A minibinder against a probable molybdenum cofactor guanylyltransferase from Rhodothermales

Target: MLTPSNVTALILAGGKSRRFGSDKALADVGGLSFVERVFMALEPLASRVLIATGPTPRPYPVRAEVVTDSVPDGGPLAGLAAGLAATQTPWLLAAAVDMPHLTPEALTPLLEAASGDADAFIAQEPGDRMQPVCGLWRVEAVAPVVEEQIARGDLAMFALLDLLTVHGVALDAAAMRNVNLPPASELEP

Starting binder: MKLSPRMQKVMYGRMKRNGLSGDDIDEGFELVFATAEASPSPVTDALKALKRYIEAVKARNAAQ

The predicted pose of the binder on its target:
């Protein structure tokens, strides 16, 4: 299993959660914000925690270093690219801020899988979707591919996975659950 | 020319990590260079071709 000294963590905090996240009472789960919960899940597994924000910086109640997205409205791929560019460890462990139920224990299978031959190890529900916003990335294998994809204007996370050798890693489904904010019931199809 | 030295290093590292050596790596590079020359999206198609090639080599070896 990887030691924290070889891992940088990245919180993906841009996009839709910022659009709906102005009401702190709705984002508060048990007295902690989503970003605080995801930080607590990642911090024990890494030597350093980064946070990728959109174009409008916000104060965050965690000790994470802000990295700047190079592509406006580039979604999680732009955040991933920023994290990969800032990483000096061989591995980057990334998770979306809208997964507040993650724990260090739930993420450990990703680190255990890293003895394998894949470029990336991505959280997956058995027999179904990978969650590319939650995964472990081999920096030297992935960073040049992400840079090339962005240079071509392709911002899709699943398009990135098509270009890599990827191992889907089963994590606890409850821990992986995305949490969206309530006014979305009118906006979600 | 269509595949930069940095991208070739990525492809080489991928093949090595997946246990390919010798003639298999040479064949992999022949495939990706030919794919890149023939494609309007050279890097994308070369990476996809390499991924399928690696899967095929591993499947062949497991069947033996």

The site combines a hydrophobic patch, P144, V145, L163 and L164, with charged residues including D117, D119, R138, E147, E148 and R152. The binder meets it with its first and third helices. Since the binder has only 64 residues, every number above that belongs to the target. All structures here are computer models, and the effects on binding are predicted from them rather than measured.

The first mutant combines R6N, R14Y and R17E in helix 1, and predicted binding heads sharply downward from the starting design. R6 normally forms a salt bridge with the target's E147, while R14 and R17 both pair with D119. The changes remove all three positive charges and put an acid where it would face D119. That is a plausible cause, although the mutant cannot be placed reliably on the target.

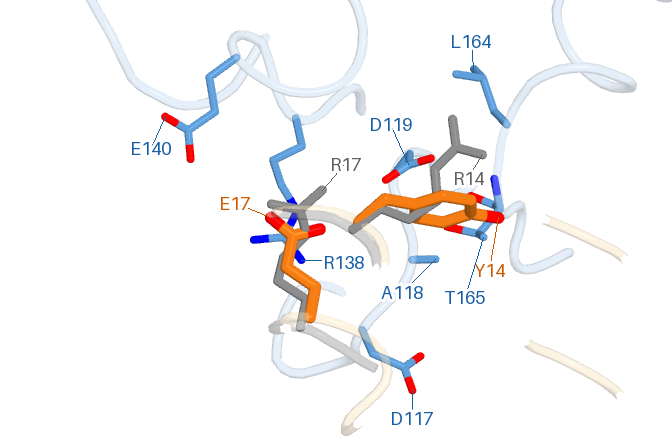
R14Y and R17E overlaid on the earlier pose near D117, D119 and R138, with old side chains gray, new ones orange and target residues blue. Here and below, any dashes link polar atoms that lie close in one sampled model; the text follows the consensus of the predictions, so the two can differ.

R6E, R14H and L47T together seem to hurt predicted binding badly, and the binding geometry is again uncertain. Glutamate would repel E147, histidine is too short and too weakly charged to stand in for R14 at D119, and threonine offers less hydrocarbon than L47 lays against V145 and L163. Any of these could be responsible.

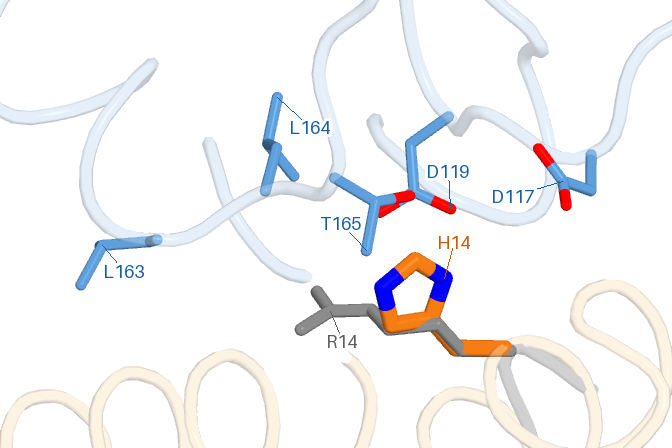
R14H overlaid on the earlier pose, with D119, L163 and T165.

With N18H and T35V, the binder's modelled hold on the target is much weaker. Like the asparagine, H18 rests against D117 and hydrogen bonds to its backbone, and it adds hydrogen bonds to the D117 and T165 side chains. Position 35, in helix 2, makes no lasting contact before or after. The contacts do not explain this loss.

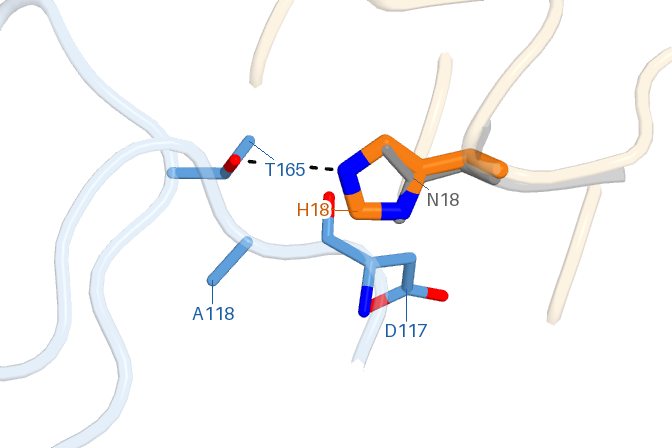
N18H beside D117, A118 and T165.

R17K, V43T and T44Q bring predicted binding far below the best design so far, still the original. Lysine keeps the charge that R17 presents to D119 but lacks its broad guanidinium group. In helix 3, V43 lies against E148, and T44 touches L163 and hydrogen bonds to R152. With no dependable model of the mutant complex, I cannot say which contact gives way.

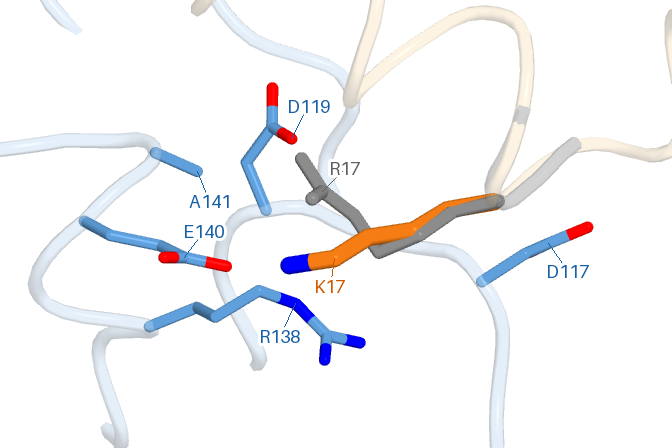
R17K overlaid on the earlier pose, with D119, R138 and E140.

The K51Y mutant is predicted to be a far weaker binder than the best design so far. From helix 3, K51 lies along the target's L164 and hydrogen bonds to the backbone of L161 and L164. This single change leaves no well-defined pose, suggesting that a bulky ring cannot replace a flexible chain delivering an amino group to backbone carbonyls.

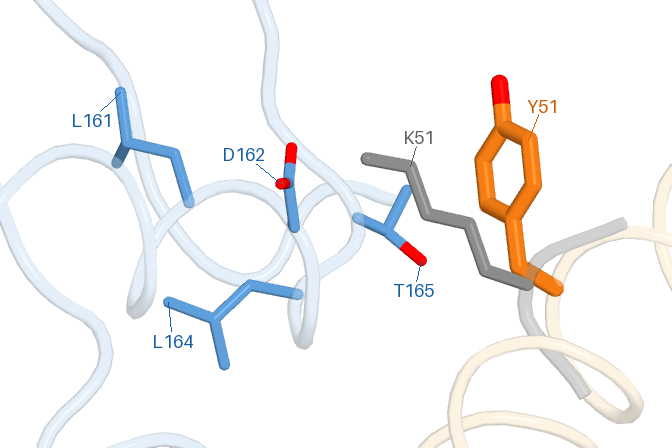
K51Y with L161, D162, L164 and T165.

Once V10T is made, the binder is expected to grip the target much more loosely. V10, in helix 1, sits against P144, whereas threonine only grazes E140, A141, P144 and V145. The two side chains have nearly the same shape, so the likely problem is a hydroxyl where the proline ring favors a methyl.

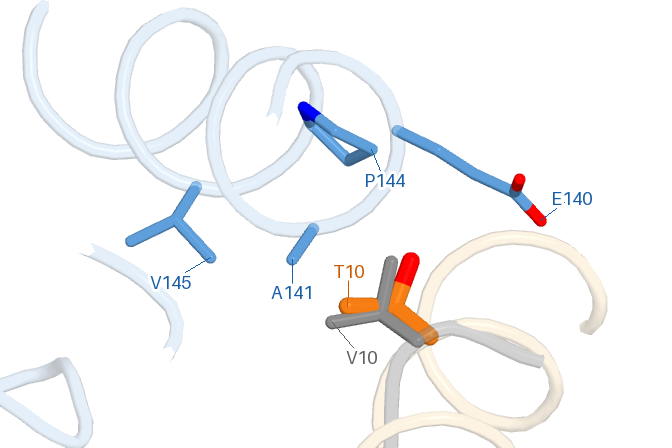
V10T among E140, A141, P144 and V145.

For R14F, T44V and K58R, computed binding moves steeply downward, and the model settles on no clear arrangement. Phenylalanine can reproduce neither R14's salt bridge to D119 nor its hydrogen bond to the L163 backbone. Valine cannot make T44's hydrogen bond to R152, though arginine could in principle keep K58's pairing with D117. The lost polar contacts are the natural suspects.

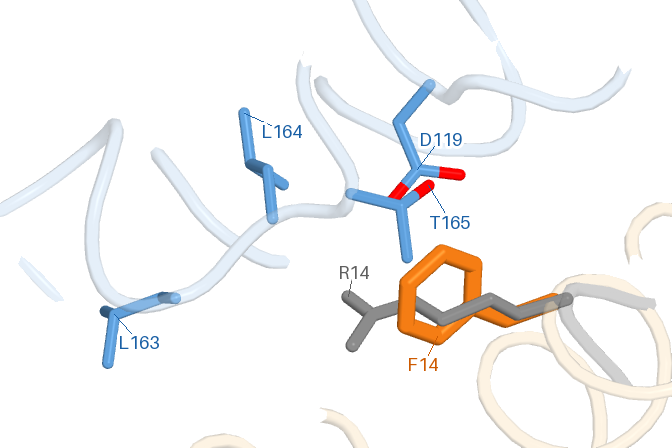
R14F overlaid on the earlier pose, with D119, L163 and T165.

N18H paired with Y53F seems to help predicted binding, and this becomes the best design so far. H18 again keeps the backbone hydrogen bond to D117 and adds bonds to D117 and T165, and the binder's R17 now also leans on D117. Position 53, in helix 3, has no persistent target contact. The same histidine fared badly alongside T35V, so the partner change evidently matters, perhaps through the binder's own fold. Both changes are carried forward.

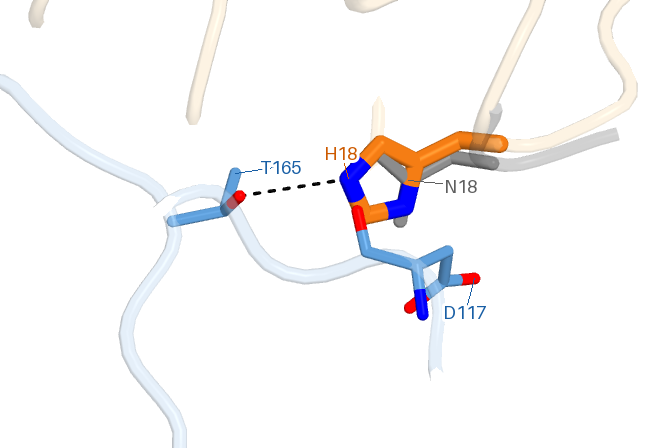
N18H with D117 and T165.

In the mutant carrying R6Y and P42R, the predicted hold on the target is weaker. Tyrosine still lies against P144, as R6 does, but the salt bridge to E147 is gone. Position 42, at the start of helix 3, stays out of regular contact. The lost charge pair is the visible explanation, though removing the proline may also affect the helix.

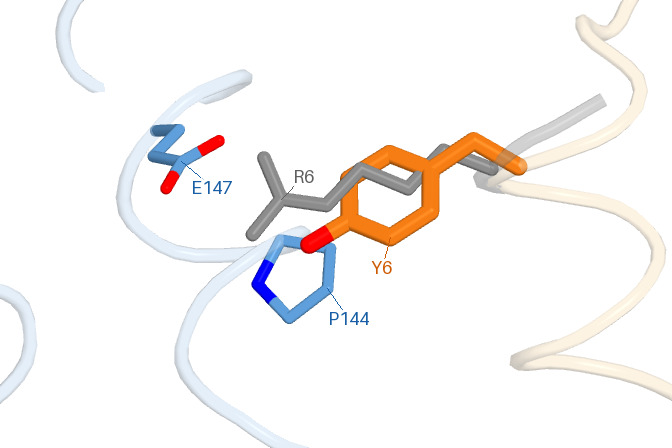
R6Y beside P144 and E147.

V43N and T44E take modelled binding well down from the best design so far, leaving no trustworthy pose. In that design V43 rests on E148 and T44 on L163. Both replacements are more polar and lack the branching near the backbone, and the new acid could sit uncomfortably close to E148 despite having R152 nearby.

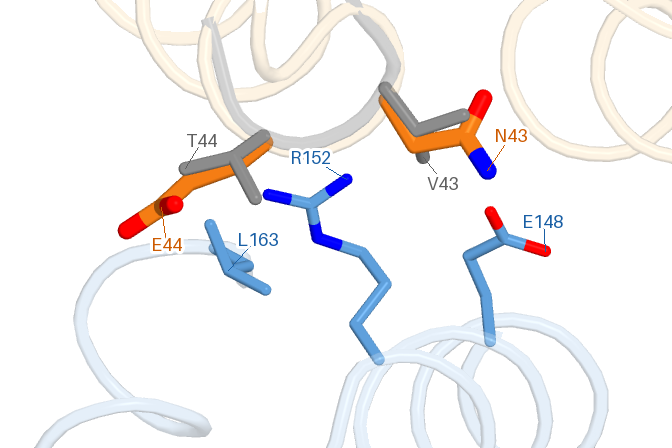
T44E and V43N overlaid on the earlier pose, with E148, R152 and L163.

The mutant with R17N, H18R and S41D is a much weaker binder by prediction. R17 has salt bridges to D119 and, in the current model, E140, while N17 merely touches the target's G116. R18 stays against D117 but loses the histidine's hydrogen bonds. The binder's R14 shifts its packing from T165 to D119 and L164, and K58 loses its bridge to D117. D41, in a binder loop, gains a salt bridge with R152, apparently too little compensation.

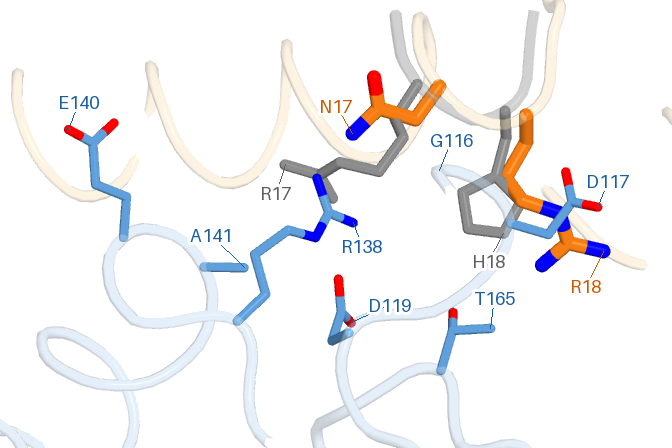
R17N and H18R with G116, D117, D119, E140 and T165.

With R17L and K51E in place, the binder is predicted to grip far more loosely, and its position is unresolved. Leucine has no charge to offer D119 or E140, and glutamate cannot donate K51's hydrogen bond to the L164 backbone. Both changes probably leave target oxygens without a partner.

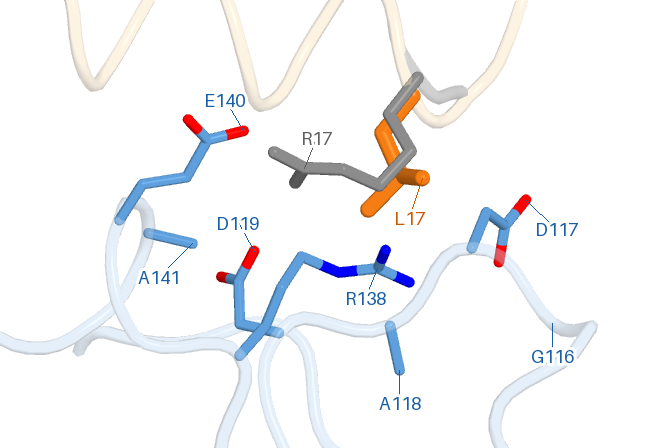
R17L overlaid on the earlier pose, with D117, D119, R138 and E140.

For M7I, in helix 1, predicted binding moves upward, making this the best design so far. Isoleucine covers the same P144 and V145 as methionine, so the gain involves no new partner. My inference is that the stiffer, branched side chain fits this hydrophobic spot more snugly and gives up less freedom on binding.

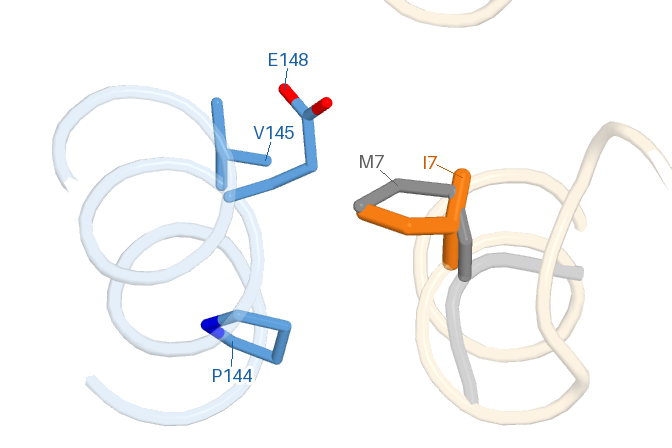
M7I with P144, V145 and E148.

E30R, V43T and T44P together appear to help computed binding, and all three pass into the best design so far. T43 rests on E148 as valine does. P44 trades threonine's hydrogen bond to R152 and contact with L163 for packing against R152, while position 30, in helix 2, makes no sustained contact. Proline often suits a helix's first turn and may steady helix 3, but no mutant separates these changes. V43T also featured in an earlier large loss, so it is tolerated in at least one setting without being a demonstrated gain.

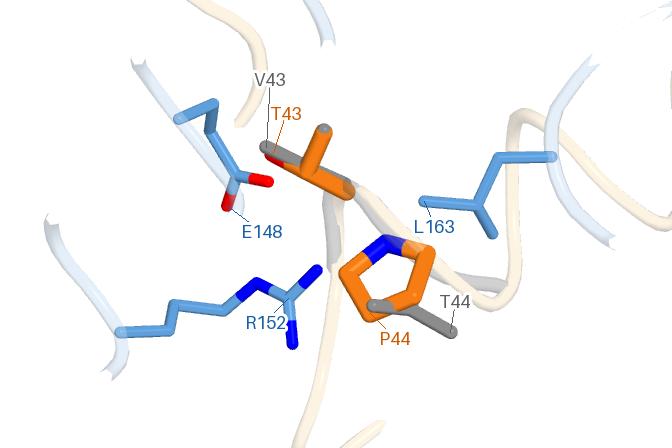
T44P and V43T with E148, R152 and L163.

With V10I and T43S, the predicted hold is far weaker, and no convincing pose emerges. Isoleucine adds a carbon where V10 meets P144, and serine removes a methyl where T43 meets E148. Crowding at the first site or lost packing at the second could account for it.

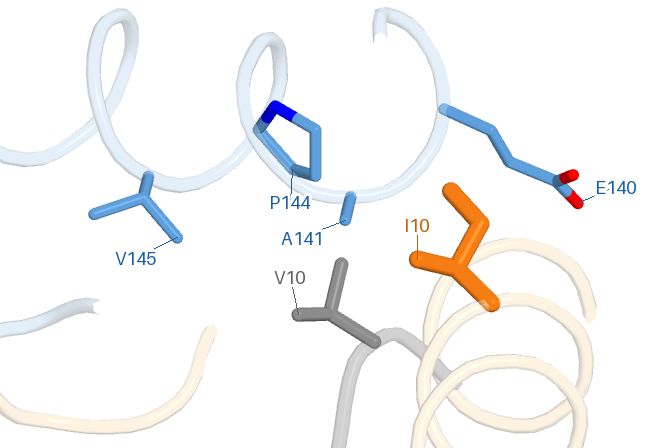
V10I among E140, A141, P144 and V145.

R17H puts predicted binding far below the best design so far. Arginine bridges to D119 and lies against D117 and R138, whereas histidine only brushes G116, D117 and R138. The binder also loses R14's contact with T165 and K51's hydrogen bond to L161. R17 thus seems to help seat the wider interface, despite the nearby positive charge of R138.

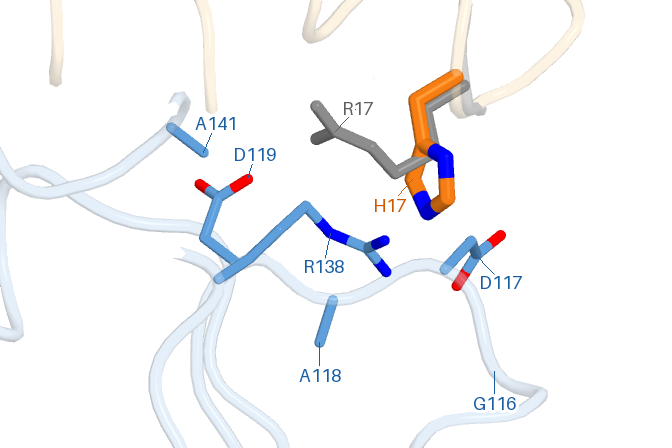
R17H with G116, D117, D119 and R138.

The best design overall carries M7I, N18H, E30R, V43T, T44P and Y53F. It is predicted to bind far better than the starting design, with a confidently modelled interface.

Final binder: MKLSPRIQKVMYGRMKRHGLSGDDIDEGFRLVFATAEASPSPTPDALKALKRFIEAVKARNAAQ

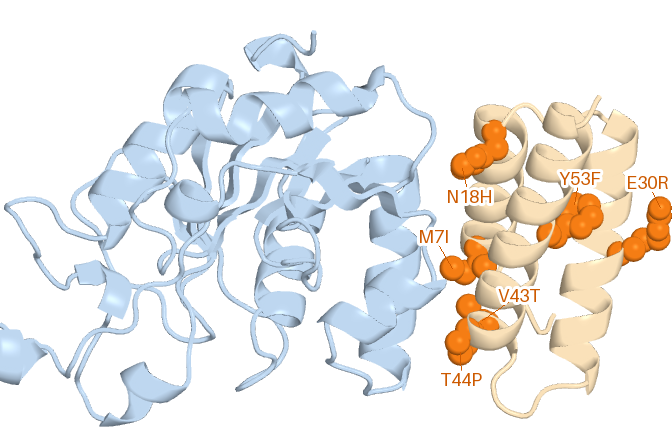
The whole final complex, with the target pale blue, the binder pale orange and side chains that differ from the start as orange spheres.

Against this target, the predictions favor compact hydrophobic side chains on the central patch, surrounded by long basic ones. Isoleucine at binder position 7 and valine at 10 cover P144, with I7 and L47 on V145, and L47 and K48 on L163. Around them, R6 pairs with E147, R14 and R17 with D119, and K58 with D117, while K51 hydrogen bonds to the backbone of L161 and L164. Histidine at 18 suits D117 and T165, and threonine at 43 and proline at 44 fit against E148 and R152, although these were favored only in combination with other changes.

The clearest things to avoid, each tested alone, are threonine at 10, histidine at 17 and tyrosine at 51. More broadly, every mutant that replaces R6, R14, R17 or K51 is predicted to bind worse, including one with lysine at 17, though most carry other changes too. The predictions favor keeping the reach and hydrogen bonding of these side chains as well as their charge.